Scientist: The target is phosphoribosyl-ATP diphosphatase from Alphaproteobacteria: MINELVKIIRERKNSNPDKSYTSSLLSGGLDKCIDKLEEEFGELKESLNKKKNEVHETADLLYHLLVALEAADVKFEDVLKELEKRKEQSGLEEKNNRS

The starting nanobody, numbered sequentially along its chain, is: EVQLVESGGGLVQAGGSLGLSCSASGLSISDLYLGWYRQAPGKQREFVARIKSHGRTRYADTVKGRFTISRDNAKNTVYLQMNSLKPEDTAVYYCSSVDINGNMYWGQGTLVTVSS

Here is the predicted structure of the unmutated complex.
């Protein structure tokens, strides 16, 4: 699911910005993508506080986060590798601490 | 197939009000945004307002307090109520839709002329 969304975002990088919102964000550069991400984070924050529309606003934030990462040439796969590396390091530390 | 048809444009005096509507067909409720952009002669198209399917709105700073966006999901229609109009609001107003996959759709536009 999220890998499919990442693929769609990546494929639209060079698409016509009049027909692709993703392309319109990416063509505006990293600063535009960050501004939109801040806007969506504010809407998620309000949603969580009011306990309304949390799933909808989380999906909106995730979409805009992935677009911002693409604008910054950060591969989402590398983010996942980092989280996996931290999980493996915690497992090794736990193993080493056993008596 | 998504189609967007704007209506309600026309000539209005400064300080007046005008209501625009946009009828959408082929849209699903799972849109990211419905909204309005405008383009004055010789200028780039600019954001005016957008509304999410659950009603959350956002406005350009230049129209805050004067314009109100709303939607009727049962009719697949988005509205823009424009009050306290200024000559600077003269533009072609375009309805837009962004679906959850990031596809962007545009209407043909409706001309709003604000005379001083």
């Amino acid at each position: 699911m999220i890998n499919e969304l990442v693929k769609i975002i990546r494929e639209r990088k060079n698409s016509n910005p009049d027909k692709s919102y993703t392309s319109s964000l990416l063509s505006g550069g990293l600063d535009k993508c960050i501004d939109k991400l801040e806007e969506e984070f504010g809407e998620l924050k309000e949603s969580l506080n009011k306990k309304k529309n949390e799933v909808h606003e989380t999906a909106d934030l995730l979409y805009h986060l992935l677009v911002a990462l693409e604008a910054a040439d950060v591969k989402f796969e590398d983010v996942l590798k980092e989280l996996e590396k931290r999980k493996e390091q915690s497992g090794l530390e736990e193993k080493n601490n056993r008596s | 197939e998504v189609q967007l048809v704007e209506s309600g444009g026309g000539l209005v005096q400064a300080g007046g009000s005008l209501g625009l509507s946009c009828s959408a067909s082929g849209l699903s409720i799972s849109d990211l945004y419905l909204g309005w952009y405008r383009q004055a002669p010789g200028k780039q198209r600019e954001f005016v307002a957008r509304i999410k399917s659950h009603g959350r709105t956002r406005y350009a700073d230049t129209v805050k307090g004067r314009f109100t966006i709303s939607r009727d999901n049962a009719k697949n229609t988005v509205y823009l109520q424009m009050n306290s109009l200024k000559p600077e609001d003269t533009a072609v107003y375009y309805c837009s839709s962004v679906d959850i996959n990031g596809n962007m759709y545009w209407g043909q536009g409706t001309l709003v002329t604000v005379s001083s």

Colleague: Every structure and verdict here comes from prediction, with no measured affinity behind it.

Scientist: I'm thinking about Tyr33Thr with Lys52Arg for the binder. Worth it?

Colleague: Probably not; binding is predicted to fall sharply. In the starting binder, Tyr33 in CDR1 rests against target Tyr21 and hydrogen-bonds to Glu40, while Lys52 in CDR2 forms salt bridges with target Glu40, Glu43, Glu57 and Asp60. The variant has no reliable placement. Threonine may lack the ring's reach, and arginine may fit differently despite keeping the charge.

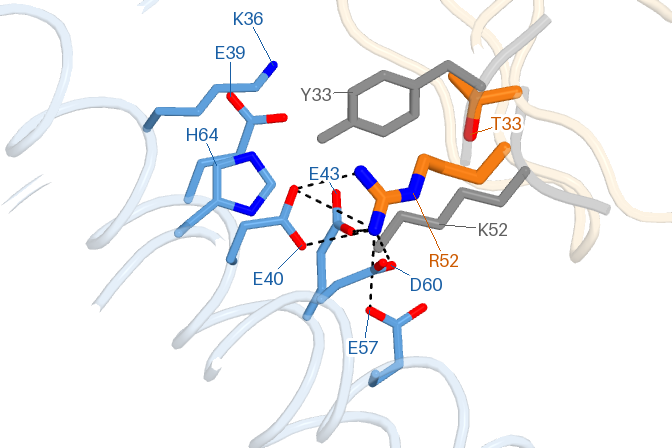
Lys52Arg and Tyr33Thr, with old side chains gray, new ones orange, and target residues including Glu40, Glu43, Glu57 and Asp60 blue. Throughout, dashed lines are the polar contacts of just the one model drawn; the text goes by what most predictions agree on, which may be fewer bonds.

Scientist: Would a variant with Arg50His and Lys52Asn outcompete the starting design?

Colleague: No, it is predicted to lose badly. The binder's Arg50, also in CDR2, pairs with target Glu39, Glu40 and Glu43, though it sits near the like-charged Lys36. Together, the swaps remove positive charge facing an acidic patch, which may be why no convincing complex emerges.

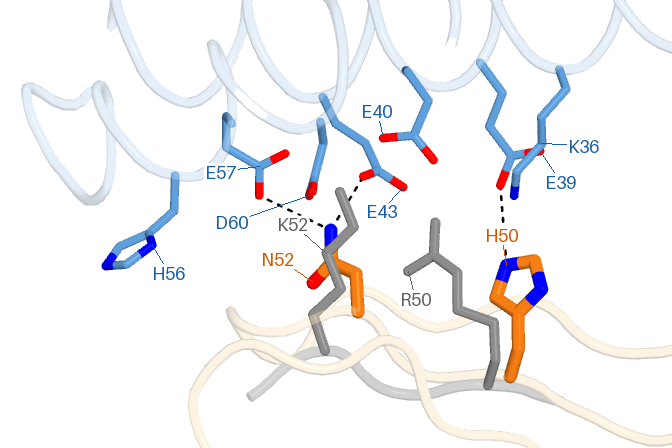
Lys52Asn and Arg50His beside target Lys36, Glu39, Glu40, Glu43, Glu57 and Asp60.

Scientist: Can you tell me whether Val98Trp improves or worsens binding?

Colleague: It improves predicted binding, making this variant the current lead. Both side chains at this CDR3 position lie against target Tyr21, but tryptophan may offer a broader surface. The gain could also be indirect: binder Tyr33 leaves Tyr21 and Glu40 to contact target His56 and hydrogen-bond to Asp60, and binder Arg45 gains a salt bridge to target Asp18.

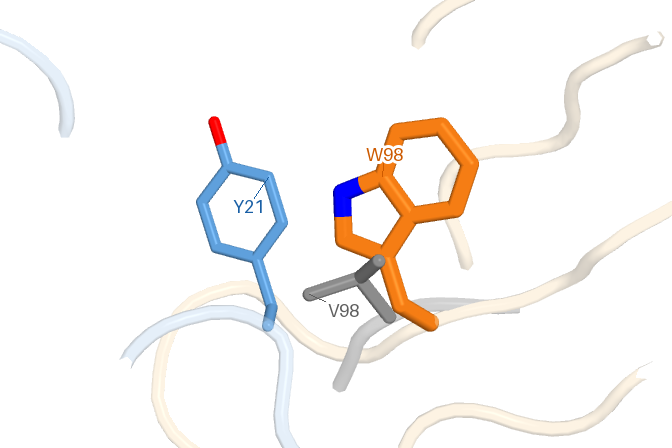
Val98Trp beside target Tyr21.

Scientist: Do His54Asn, Ile100Phe and Met104Glu together improve recognition of the target?

Colleague: No, predicted recognition is far worse, with no dependable pose. In the current lead, CDR2's His54 hydrogen-bonds to target His56 and Glu57. In CDR3, Ile100 nestles among target Tyr21, Asp60, Tyr63 and His64, and Met104 lies along the target's Lys19 to Tyr21. Phenylalanine might crowd its site, and glutamate might be costly to bury, but no swap can be singled out.

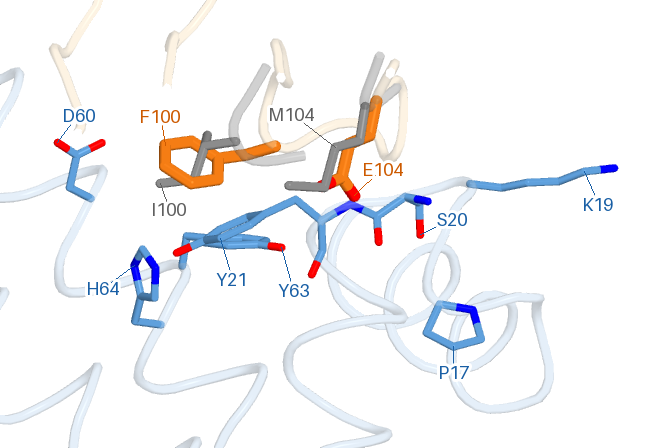
Met104Glu and Ile100Phe with target Lys19, Ser20, Tyr21, Asp60, Tyr63 and His64.

Scientist: Does combining Arg50Lys, Lys52Ala and Ser53Asn reduce binding?

Colleague: Yes, computed binding drops steeply, and the binder's position becomes uncertain. Lysine preserves the charge at 50, but alanine cannot replace Lys52's salt bridges, a plausible cause. Changing binder Ser53 may also disturb its hydrogen bond to target His56.

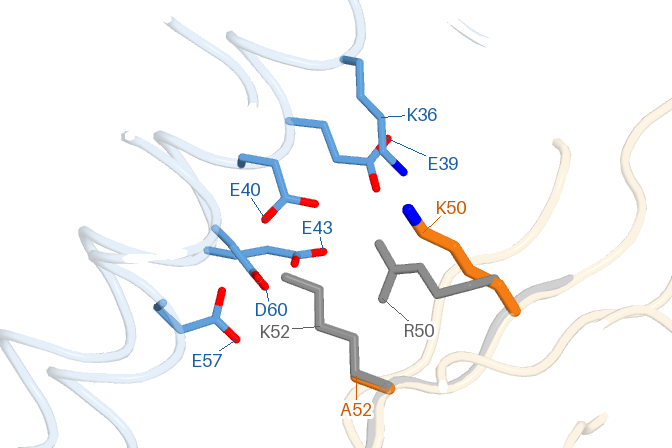
Lys52Ala and Arg50Lys, laid onto the earlier design's pose, near target Glu39, Glu40, Glu43, Glu57 and Asp60.

Scientist: Pick the word for the Asn103Ser variant's binding: stronger or weaker?

Colleague: Neither; it is predicted to be about equal, so the swap isn't kept. Asn103 in CDR3 only grazes target Arg12 and Lys19, and serine just brushes Lys19, so there seems little to lose.

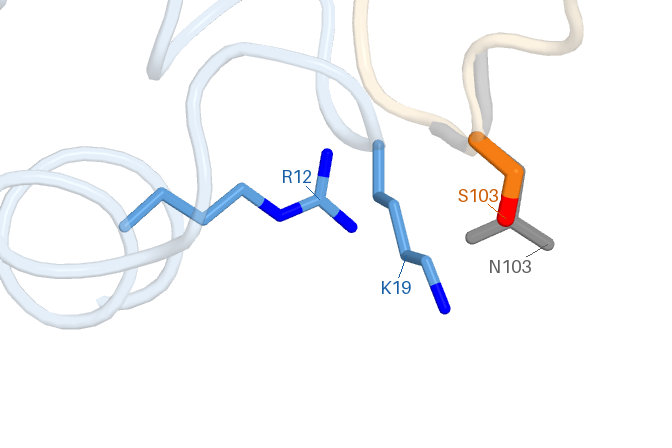
Asn103Ser near target Arg12 and Lys19.

Scientist: How about Tyr33Leu? Is that worth making?

Colleague: Probably not; a large loss is predicted, with no trustworthy pose. Leucine is hydrophobic but has neither the ring that meets target His56 nor the hydroxyl that bonds to Asp60. Since this swap stands alone, it suggests that nonpolar bulk is not enough here.

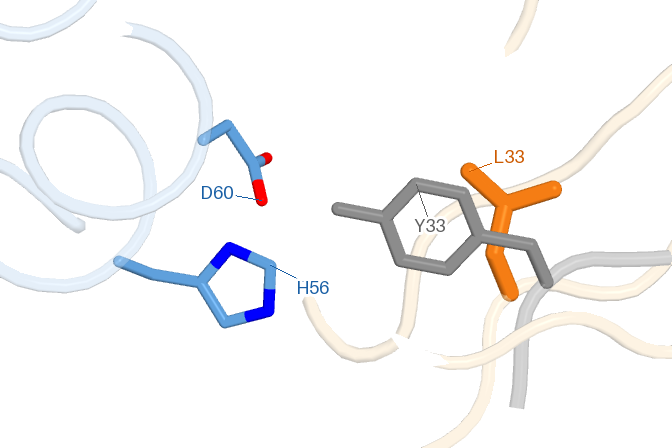
Tyr33Leu beside target His56 and Asp60.

Scientist: Would Arg56Ala with Trp98Met outcompete the current lead?

Colleague: No, it is expected to lose by a wide margin. The lead's Arg56 in CDR2 lies against target Glu43 and forms a salt bridge with Glu46, while its Trp98 meets target Tyr21. The swaps remove a charge and an aromatic ring at once, and without a credible complex, the contacts cannot say which matters.

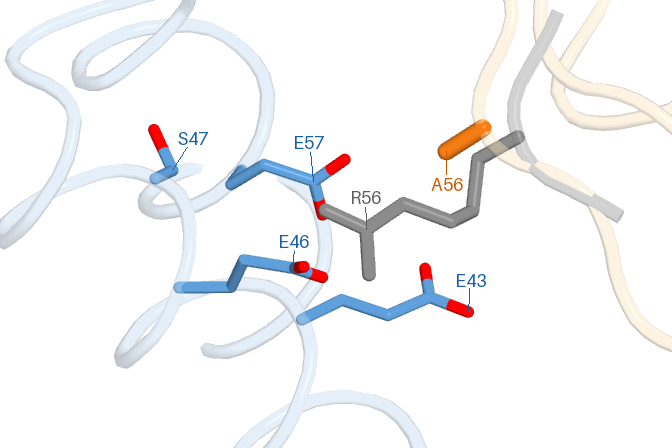
Arg56Ala near target Glu43, Glu46, Ser47 and Glu57.

Scientist: Does Arg56Asn alone improve or worsen binding?

Colleague: Neither; it looks neutral in the prediction, and the lead keeps arginine. Asparagine gives up the Glu46 salt bridge and only skims target Asn53 and Glu57. That bridge therefore seems dispensable, and its loss alone is unlikely to explain the previous variant.

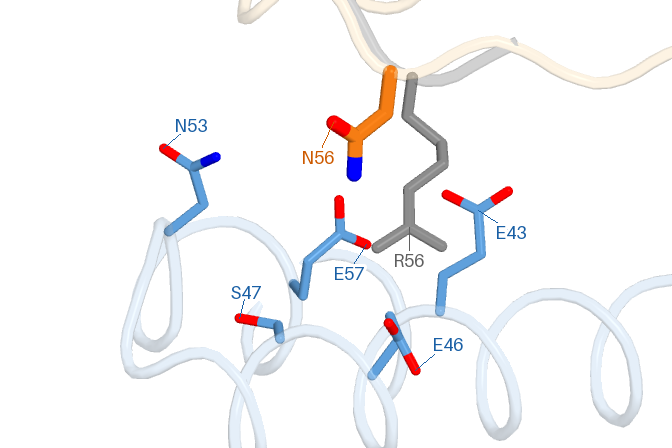
Arg56Asn with target Glu43, Glu46, Asn53 and Glu57.

Scientist: Do Arg50Asn and Asp99Asn confer better recognition?

Colleague: No, modelled recognition worsens. Binder position 50 loses its salt bridges to target Glu39 and Glu43, leaving a glancing contact with Lys36. Position 99 in CDR3 hardly reaches target Tyr21 either way. That points toward the lost arginine, although the swaps aren't tested separately.

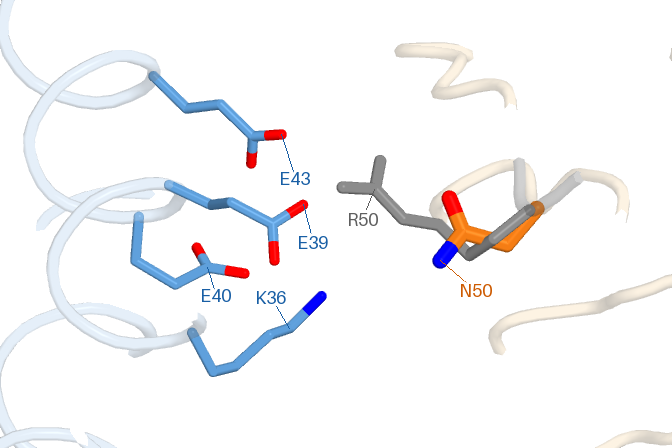
Arg50Asn near target Lys36, Glu39, Glu40 and Glu43.

Scientist: Does the combination of Tyr33Gly, Asn101Ser and Asn103Ile reduce binding?

Colleague: Yes, the predicted reduction is large. Glycine loses Tyr33's hold on target His56 and Asp60. In CDR3, position 101 trades its packing against target Tyr63 for faint contacts, and Ile103 scarcely meets target Arg12. Given the Tyr33Leu result, the missing tyrosine is the likeliest cause.

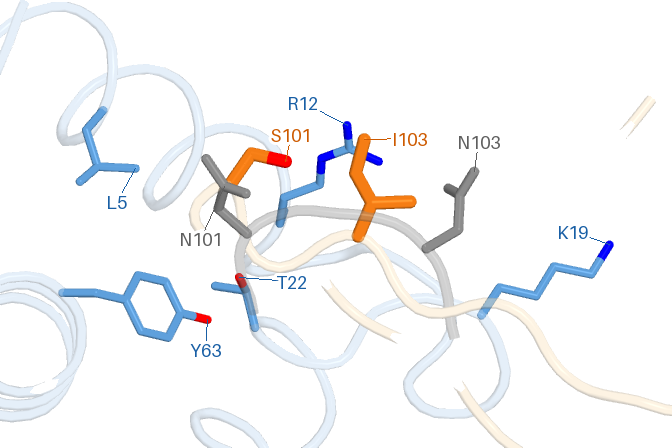
Asn101Ser and Asn103Ile with target Leu5, Arg12, Lys19, Thr22 and Tyr63.

Scientist: Stronger or weaker with His54Phe and Arg58Asn?

Colleague: Neither; computed binding is about equal, and the lead stands. Phe54 lacks histidine's hydrogen bonds but still sits against target Asn53 and His56, as well as Glu57. At CDR2 position 58, a hydrogen bond replaces the salt bridge to target Glu39, while binder Arg50 gains a bridge to Glu40. These exchanges may balance out.

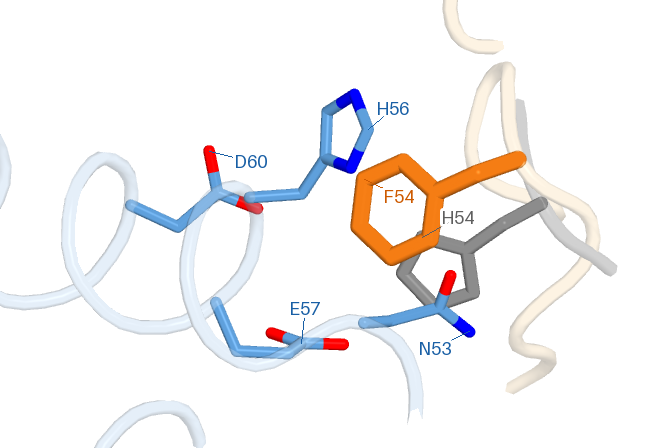
His54Phe beside target Asn53, His56, Glu57 and Asp60.

Scientist: I'm considering Asn101Ser with Met104Leu. Worth it?

Colleague: Probably, yes. A gain is predicted, and both swaps join Trp98 in the current lead. Here Ser101 keeps the contact with target Tyr63 and adds a backbone hydrogen bond to Arg12. Leu104 retains the backbone pairing with target Lys19 and extends the packing along Lys19 to Tyr21 as far as Asp18. Binder Gly102 also gains a backbone bond with target Tyr21, though Arg45 and Trp106 lose their polar links to Asp18. CDR3 may be better seated, but neither swap earns the credit alone.

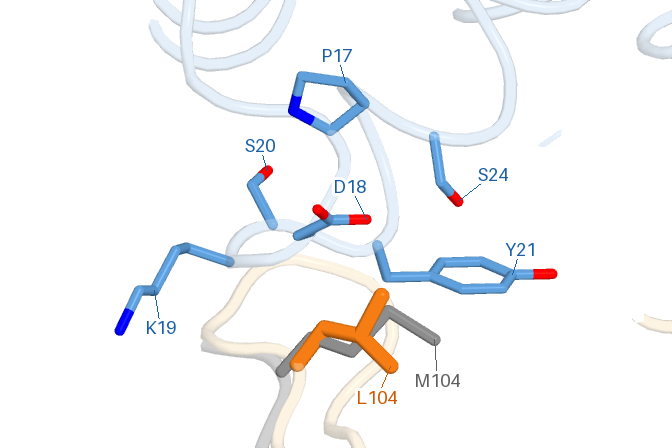
Met104Leu alongside target Asp18, Lys19, Ser20 and Tyr21.

Scientist: Would a variant carrying Thr57Ile, Trp98Val and Gly102Tyr outcompete that lead?

Colleague: Yes, it is predicted to, and it becomes the current lead. Tyr102 keeps the backbone bond with target Tyr21 and adds a ring against Tyr21 and Tyr63. The restored Val98 still touches Tyr21, and Ile57 in CDR2, like threonine, makes no lasting contact. Binder Tyr33 returns from target His56 and Asp60 to Tyr21, and framework Trp106 regains its bond to the target's Asp18 backbone. The new aromatic packing may make tryptophan at 98 unnecessary, though no swap is isolated.

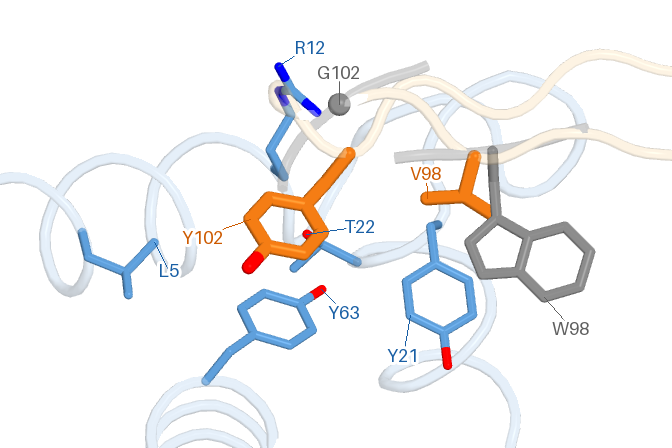
Gly102Tyr and Trp98Val with target Leu5, Arg12, Tyr21, Thr22 and Tyr63.

Scientist: Can you tell me whether Lys52Arg by itself improves or worsens binding?

Colleague: It worsens predicted binding. Arginine bridges to the same target residues, Glu40, Glu43, Glu57 and Asp60, so the contacts don't explain the loss. Perhaps lysine's compact charged tip suits this cluster better than a broad, flat guanidinium group.

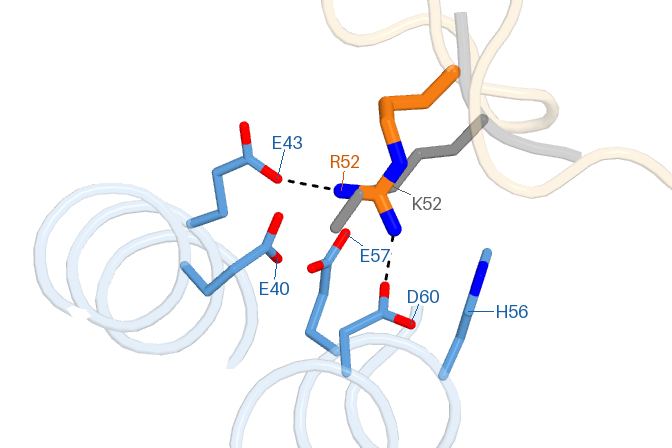
Lys52Arg among target Glu40, Glu43, Glu57 and Asp60.

Scientist: Do His54Ala, Arg58Gln and Tyr102Gly improve recognition?

Colleague: No, recognition is predicted to be much worse, with no well-defined complex. The swaps remove the histidine that meets target Asn53, His56 and Glu57, the charge paired with Glu39, and the ring against Tyr21 and Tyr63. Earlier leads manage with Gly102, and Phe54 with Asn58 is tolerated, so the size of the drop may reflect lost bulk at 54 or the combined losses.

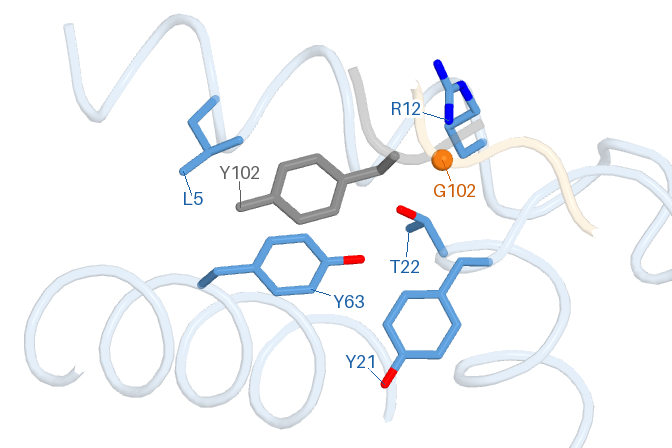
Tyr102Gly near target Leu5, Arg12, Tyr21, Thr22 and Tyr63.

Scientist: Which design comes out best overall?

Colleague: The one carrying Thr57Ile, Asn101Ser, Gly102Tyr and Met104Leu, with position 98 back at valine. Its interface is modelled confidently, and its predicted binding is far better than the start's. Its sequence is: EVQLVESGGGLVQAGGSLGLSCSASGLSISDLYLGWYRQAPGKQREFVARIKSHGRIRYADTVKGRFTISRDNAKNTVYLQMNSLKPEDTAVYYCSSVDISYNLYWGQGTLVTVSS

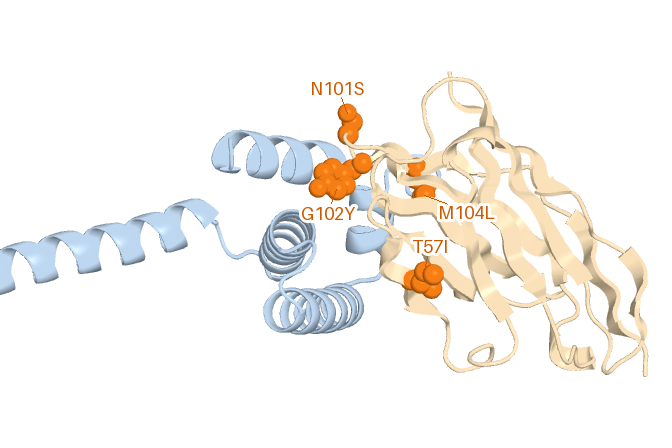
The whole final complex, with the target pale blue, the binder pale orange, and side chains that differ from the start as orange spheres.

Scientist: So what does this target want from a binder?

Colleague: The predictions favor positive charge in CDR2 facing the target's acidic helices: lysine specifically at 52, and probably arginine at 50. Not every salt bridge appears essential, since asparagine is tolerated at 56, and at 58 alongside Phe54. A ring, histidine or phenylalanine, seems to suit position 54.

They also favor tyrosine at binder position 33 and a CDR3 fitted around target Tyr21 and Tyr63. That means valine or tryptophan at 98 and, in the combinations seen, Ser101 bonding to target Arg12, Tyr102 supplying an aromatic face, and Leu104 lying along the target's Asp18 to Tyr21, with backbone hydrogen bonds from 102 and 104.

They argue against replacing Tyr33, changing Lys52 even to arginine, or neutralizing position 50. More tentatively, because those swaps come in groups, they discourage shrinking position 54, enlarging 100 or putting an acid at 104.